Interviewer: The target is a Nudix hydrolase domain-containing protein from Methyloceanibacter: MPARVDAWGCEALYTPMAVIDLSAVILYDDQDRILLQHRTDDAPTFPGYWSFFGGGVEPGETLEEAAVREAYEELSYALKAPCHWLSQRFSNAGRAYAQHIFLEPYDGAELILGEGQAMKWFAPNETGVLLMSAHARAAVEALDRWLAWASADVTGEGD

The starting minibinder has 65 residues: MRLEIDSKDEKKVIEGITKEEVERMIDELIIEYADIDDIEVVSIQRGNHFTLYLDGKEYELELKQ

Predicted starting complex, target first:
């Protein structure tokens, strides 16, 4: 039986394991599409899944520096002004992760896939048929809502 | 600061808690469930707002002054 979140009284959990920091980047275009990676079928994590570009934060790097490095390694793309959007926490294979997601508008420069089997642009609401992890799907859904709110803001209405 | 916690079934408030303490509580929760294969735990944080998905339930957490 799973334990419930009934212990919000802050009492029980004072023996933390290390949380592994990841930095990810979402490039978006002028049609609000996002670029996703189709991971290889032999990837060590989430094989064959569609996911964000990114990876582990190296010693001495900031979260933003890791996003910049990973975008260059994986896409040959030089981020110019990545904006930290949100962070996720999740577990996988007995390890805890914090994924820090940066957004940047795509400037049209050539993209060269350095990892994975494919890359493709999707509108956030087109991703429902893709094999995605729960944390990646939650982030895409949050982005879809955020883009809808931002579009309404032009008329002075929020969502 | 105070933490307001909303779910489908209840509302709870925790007074006198910092953002760093909330972040640590969520980290400890993720770690607690990391070895339990049939339970997915995901949290999303943007500023002082957190969404926690635990075992098919959604919790909204917000830190306020």
């Amino acid at each position: 039986m799973p334990a419930r979140v009934d212990a919000w009284g802050c009492e029980a959990l004072y023996t933390p394991m290390a949380v592994i920091d990841l930095s990810a980047v979402i490039l978006y275009d002028d049609q609000d599409r996002i670029l996703l990676q189709h991971r290889t079928d032999d990837a060590p994590t989430f094989p064959g899944y569609w996911s964000f570009f990114g990876g582990g934060v190296e010693p001495g790097e900031t979260l933003e520096e890791a996003a910049v490095r990973e975008a260059y390694e994986e896409l040959s793309y030089a981020l110019k002004a990545p904006c930290h959007w949100l962070s996720q926490r999740f577990s996988n294979a007995g390890r805890a992760y914090a994924q820090h997601i940066f957004l940047e508008p795509y400037d049209g420069a050539e993209l060269i896939l350095g990892e994975g089997q494919a890359m493709k642009w999707f509108a956030p609401n087109e991703t429902g048929v893709l094999l995605m992890s729960a944390h990646a799907r939650a982030a895409v859904e949050a982005l879809d809502r955020w883009l809808a709110w931002a579009s309404a803001d032009v008329t002075g209405e929020g969502d | 600061m105070r933490l307001e916690i909303d779910s489908k079934d209840e509302k709870k408030v925790i007074e006198g808690i910092t953002k760093e303490e909330v972040e640590r509580m969520i980290d400890e929760l993720i770690i607690e469930y990391a070895d339990i294969d049939d339970i997915e735990v995901v949290s999303i944080q943007r500023g002082n707002h957190f969404t926690l998905y635990l075992d098919g339930k959604e919790y909204e957490l917000e830190l306020k002054q």

Where does it sit?

Designer: Its third strand pairs with the target strand carrying Ser87 and Arg89, beside a target helix bearing Ala134 and Ala138. The binder's helix also lies against the target. All structures and outcomes here are computed predictions about the interface, not measurements.

Interviewer: What do I17L and A34P do?

Designer: Both are in binder loops, where Ile17 has no stable contact and Ala34 rests on target Gly94. The design is predicted to bind more weakly, with no reliable placement. Proline may restrict the loop, though neither mutation is tested alone.

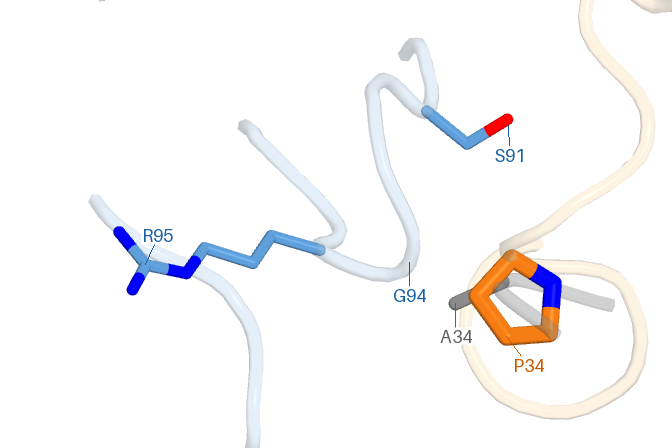
A34P near target Ser91, Gly94 and Arg95, with the old side chain gray, the new one orange and target residues blue. In every panel, a dashed line is a polar contact in that particular model; the text follows the consensus of the predictions, so the two can differ.

Interviewer: And R24P?

Designer: Arg24, in the binder's helix, makes no lasting target contact. Predicted binding is weaker, and the pose becomes uncertain. Proline lacks a backbone amide hydrogen, so it probably disrupts the helix.

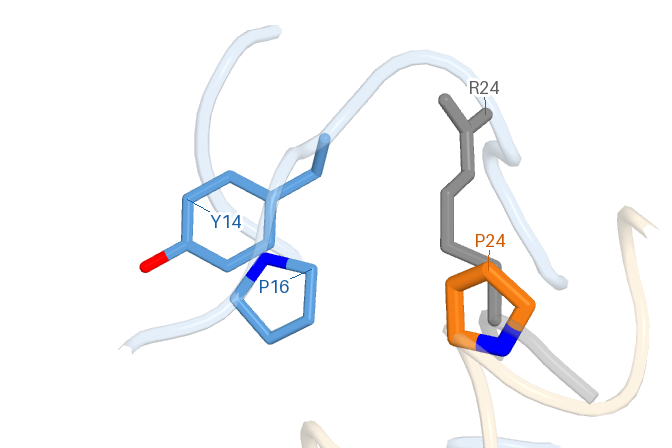
R24P near target Tyr14 and Pro16.

Interviewer: What about D27N, L29I, I30S and S43Q?

Designer: On the binder's helix, Asp27 touches target Val19 and forms a salt bridge with target Arg89, Leu29 grazes target Val5 and Trp8, and Ile30 covers target Arg89, Phe90, Ser91 and Ala96. Binder Ser43 pairs backbones with that arginine. This design is predicted to bind more weakly and has no clear pose. Losing both charge and nonpolar packing could explain it.

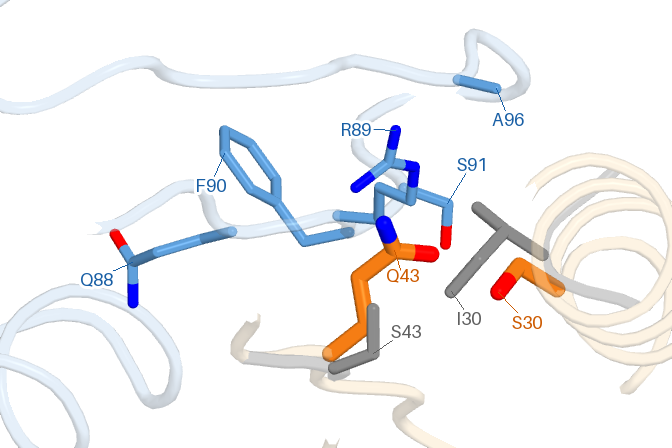
I30S and S43Q overlaid on the earlier pose, near target Arg89, Phe90 and Ser91.

Interviewer: How does I44L fare?

Designer: Ile44, on the binder's third strand, lies against target Leu86 and Ala138. The design is predicted to bind much more tightly and becomes the best design so far. Leucine keeps target Ala138 and trades Leu86 for Gln88. Branching farther from the backbone may fit better between the target's strand and helix.

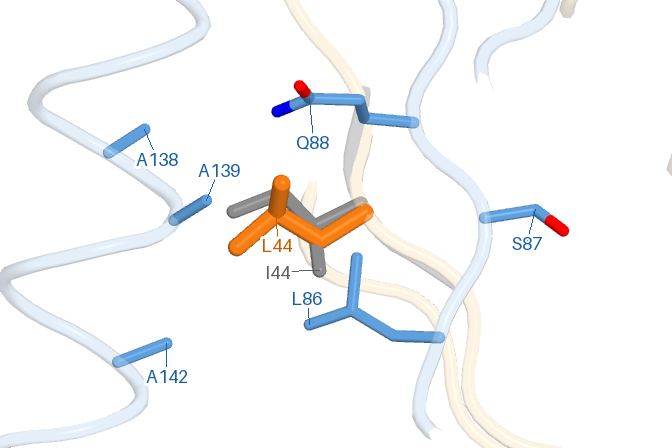
I44L among target Leu86, Gln88 and Ala138.

Interviewer: On that background, what about A34P with R46H?

Designer: Binder Ala34 meets target Gly94, and third-strand Arg46 lies along target Trp85 and Leu86. The pair is predicted to bind much more weakly, without a dependable pose. Proline could strain the loop, or histidine could lack arginine's reach.

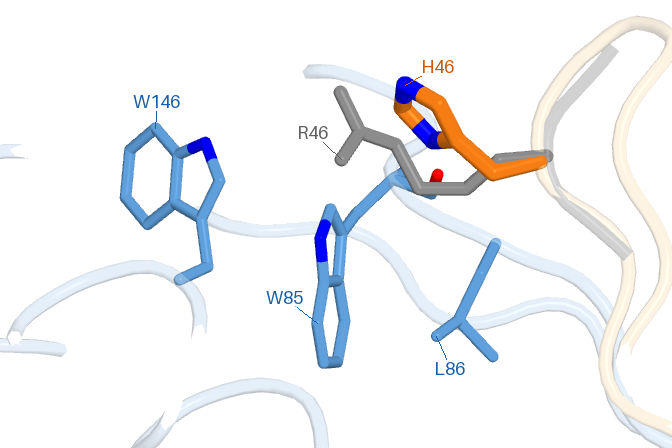
R46H overlaid on the earlier pose, near target Trp85, Leu86 and Trp146.

Interviewer: And E28N, E32K and L54F?

Designer: Neither the two helix glutamates nor Leu54, on the binder's fourth strand, contacts the target consistently. The design is predicted to bind more tightly, so all three carry forward. Binder Asn28 brushes target Cys10 and Tyr14, and binder Met25 gains packing against target Trp8, while the other two new residues stay unengaged. These contacts don't clearly explain the gain.

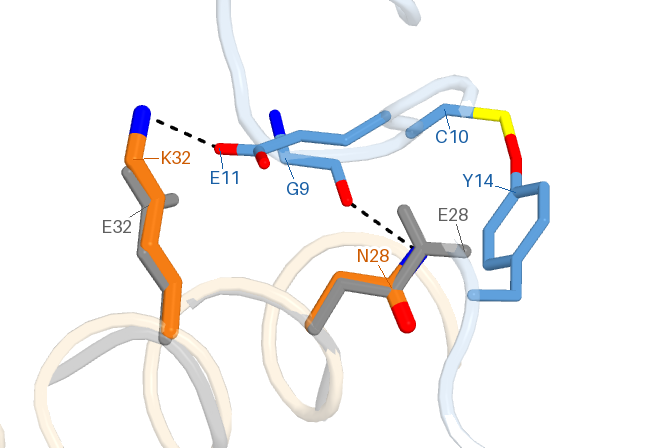
E28N and E32K near target Cys10 and Tyr14, with the old binder overlaid on the new pose.

Interviewer: What does S43Q do alone?

Designer: Binder Ser43 shares a backbone hydrogen bond with target Arg89. With glutamine, the design is predicted to bind much more weakly. Yet that bond survives, and glutamine adds hydrogen bonds and packing with the arginine, while binder Ile26 loses its packing there. Perhaps the longer side chain disturbs how the arginine meets the binder's helix.

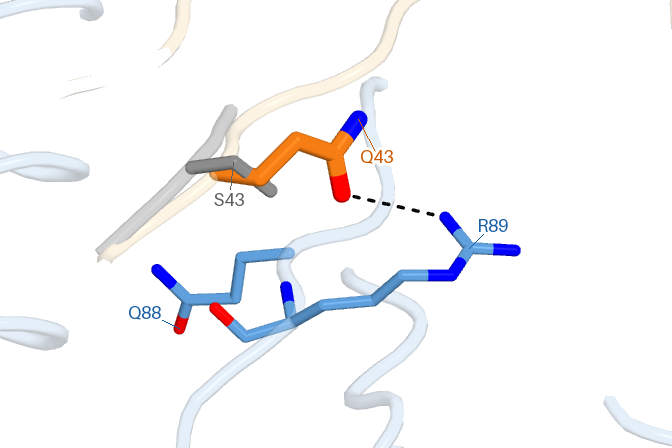
S43Q beside target Gln88 and Arg89.

Interviewer: How about A34I and V42I?

Designer: Binder Ala34 touches target Gly94, and third-strand Val42 touches target Ala134 and His135. This design is predicted to bind more tightly, and both mutations stay. Binder Ile42 keeps the same partners, while Ile34 spans target Ser91, Gly94 and Arg95. Binder Glu23 also gains target Arg89, and binder Ile30 loses target Ala96. Broader loop packing may help, but its share isn't isolated.

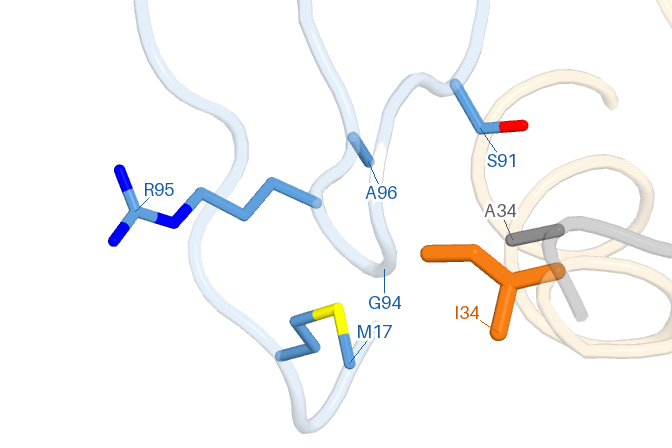
A34I beside target Ser91, Gly94 and Arg95.

Interviewer: What happens with E10W and R24I?

Designer: Glu10, on the binder's second strand, and Arg24, on its helix, have no regular target partners. The design is predicted to bind about as tightly, so neither is kept. The tryptophan meets target Ala7, the isoleucine skims target Tyr14, and packing appears elsewhere on target Trp8 and Trp146, all without evident benefit.

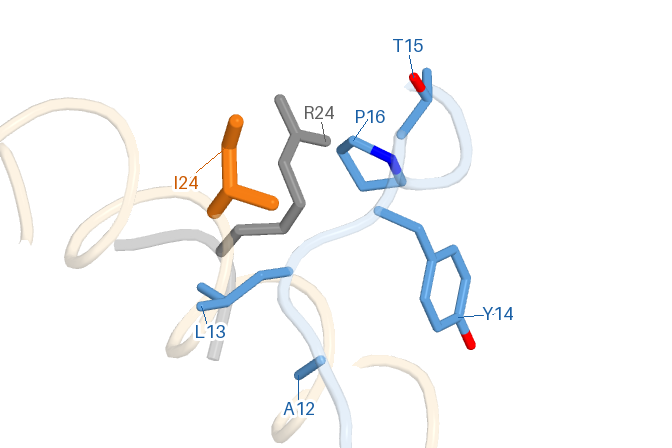
R24I near target Tyr14 and Pro16.

Interviewer: And I5P, D9L, R24K and R46D?

Designer: Ile5, on the binder's first strand, contacts target Trp8, and binder Arg46 contacts target Trp85. Binder Asp9 and Arg24 hold nothing steadily. The combination is predicted to bind much more weakly, with no settled pose. Proline may break the strand, and aspartate offers little packing surface.

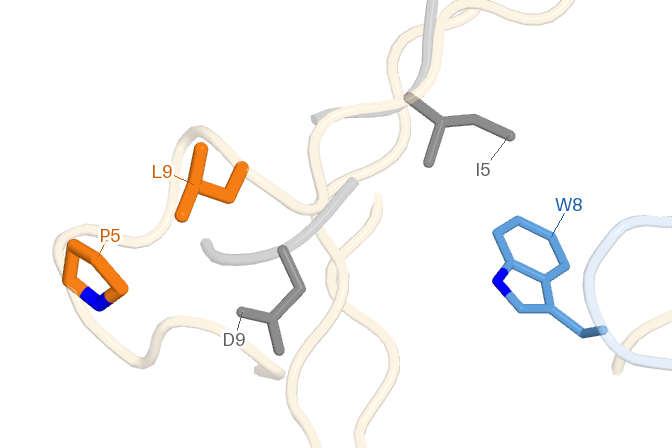
D9L and I5P overlaid on the earlier pose, with target Trp8.

Interviewer: What about I31E, S43P and Q45P?

Designer: Ile31, on the binder's helix, sits against target Thr15 and Met17. Binder Ser43 and Gln45 pair backbones with target Arg89 and Ser87, respectively. Modelled binding is much weaker, and placement is unreliable. The prolines probably spoil strand pairing, while glutamate puts charge against methionine.

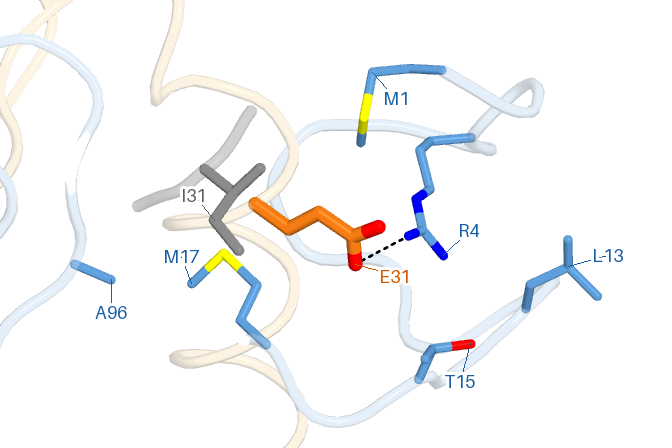
I31E near target Thr15 and Met17.

Interviewer: How do L29E, I42V and S43N fare?

Designer: Binder Leu29 has no persistent contact, Ile42 meets target Ala134 and His135, and Ser43 pairs with target Arg89. The design is predicted to bind much more weakly and cannot be placed confidently. Glutamate might destabilize the helix's packing, or asparagine might crowd the arginine.

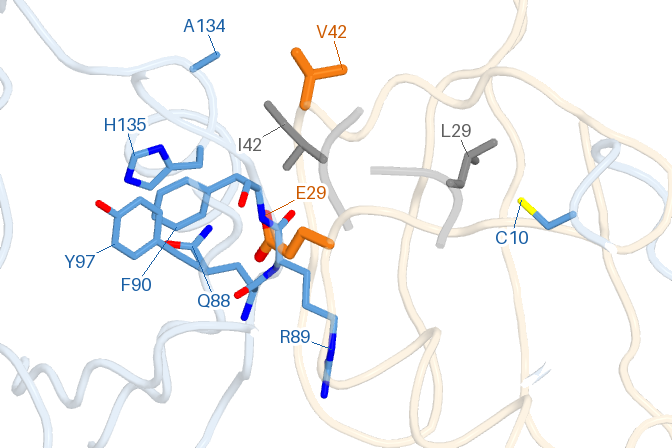
I42V and L29E overlaid on the earlier pose, with target Cys10, Ala134 and His135.

Interviewer: And K19L, D27E, D37P and F50W?

Designer: Of these binder residues, only Asp27 steadily engages the target, at Val19 and Arg89. The design is predicted to bind more tightly and becomes the best design so far. Glu27 keeps both contacts, including the salt bridge, and adds packing on the arginine, while binder Arg46 picks up target Leu86. Glutamate's extra methylene plausibly helps, though the other three could contribute indirectly.

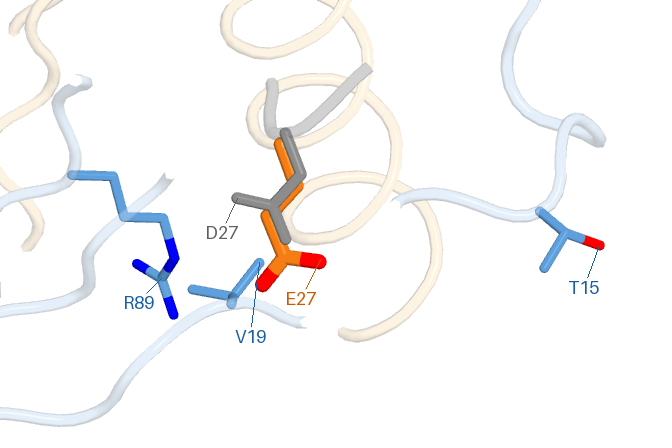
D27E beside target Thr15, Val19 and Arg89.

Interviewer: What do N28E, S43A, R46D and F54L do?

Designer: Binder Asn28 now hydrogen-bonds to the backbone of target Ala12. Binder Ser43 pairs with target Arg89, binder Arg46 covers target Trp85 and Leu86, and binder Phe54 has no steady partner. The design is predicted to bind more weakly. Alanine preserves the pairing and leucine reaches target Val5, but glutamate loses the hydrogen bond and aspartate only grazes its neighbors. Those losses are the likely cost.

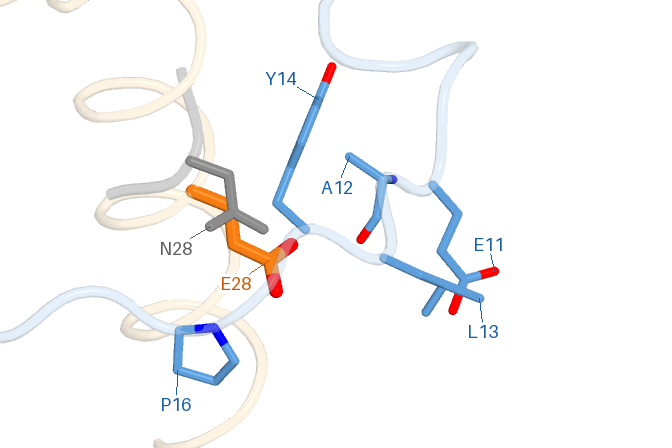
N28E near target Ala12 and Tyr14.

Interviewer: How about K12G, I26Q, I30Y and F54Y?

Designer: Binder Lys12 and Phe54 lack stable contacts, Ile26 brushes target Arg89, and Ile30 lies across target Arg89, Phe90 and Ser91. This one is predicted to bind much more weakly, with an uncertain pose. Tyrosine may be too bulky at position 30, and glycine or glutamine may loosen the fold.

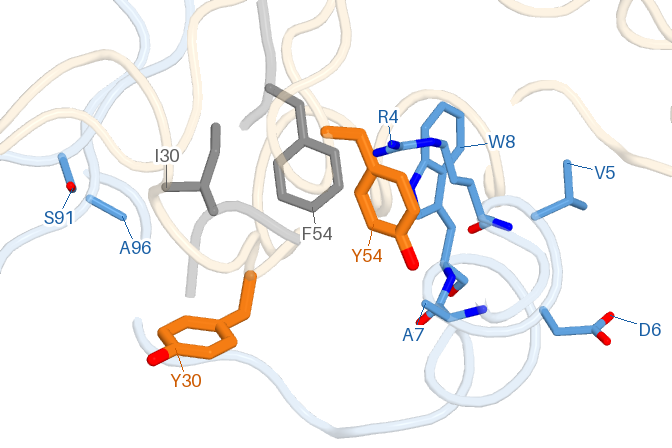
I30Y and F54Y overlaid on the earlier pose, near target Trp8, Ser91 and Ala96.

Interviewer: And L44V, R46D and K57N?

Designer: Binder Leu44 contacts target Gln88 and Ala138, binder Arg46 contacts target Trp85 and Leu86, and Lys57, on the binder's fifth strand, is unengaged. The design is predicted to bind much more weakly. Valine reaches only target Leu86, and aspartate hardly meets its neighbors. Binder Tyr53 gains target Ala138 and binder Ser43 adds a hydrogen bond, but these apparently cannot offset two shortened side chains.

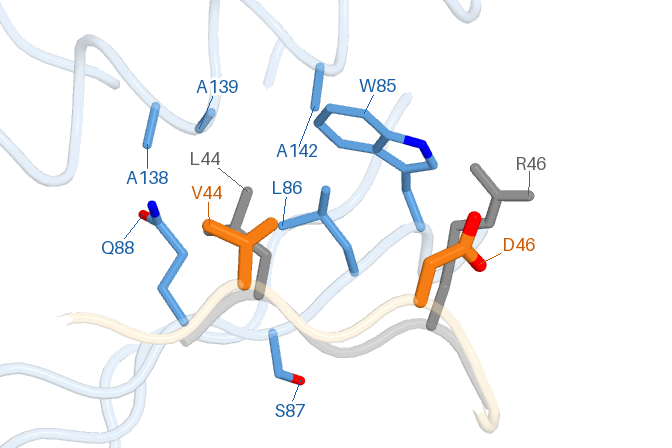
L44V and R46D near target Trp85, Leu86 and Ala138.

Interviewer: Which design is best overall?

Designer: The one carrying K19L, D27E, E28N, E32K, A34I, D37P, V42I, I44L, F50W and L54F, which is predicted to bind much more tightly than the start: MRLEIDSKDEKKVIEGITLEEVERMIENLIIKYIDIPDIEVISLQRGNHWTLYFDGKEYELELKQ

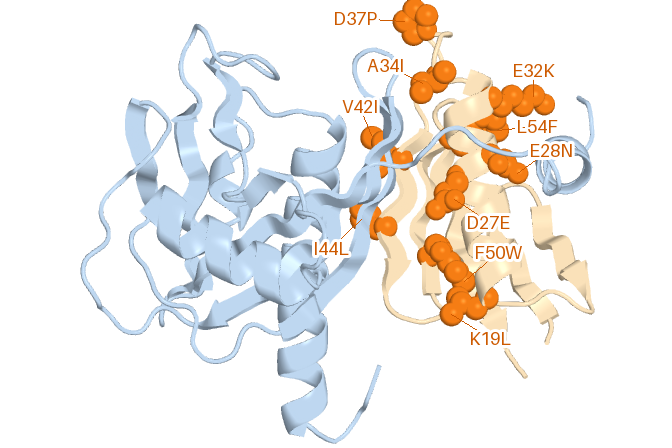
The final complex, with the target pale blue, the binder pale orange and side chains that differ from the start as orange spheres.

Interviewer: So what does this target want from a binder?

Designer: The predictions favor a strand whose positions 43 and 45 pair backbones with target Arg89 and Ser87. Leucine at binder position 44, reaching target Gln88 and Ala138, is the clearest single gain. Around it they favor a small serine at 43 and, less certainly, a branched nonpolar residue at 42 and a long arginine at 46.

On the binder's helix and following loop, they favor glutamate at 27 against target Arg89, asparagine at 28, and isoleucines at 30, 31 and 34, though that evidence comes from combined mutations. Nonpolar or aromatic residues at binder positions 5, 25, 52, 59 and 61 surround target Trp8. The predictions argue against prolines in the helix or strands, glutamine at 43, and short side chains at 44 and 46.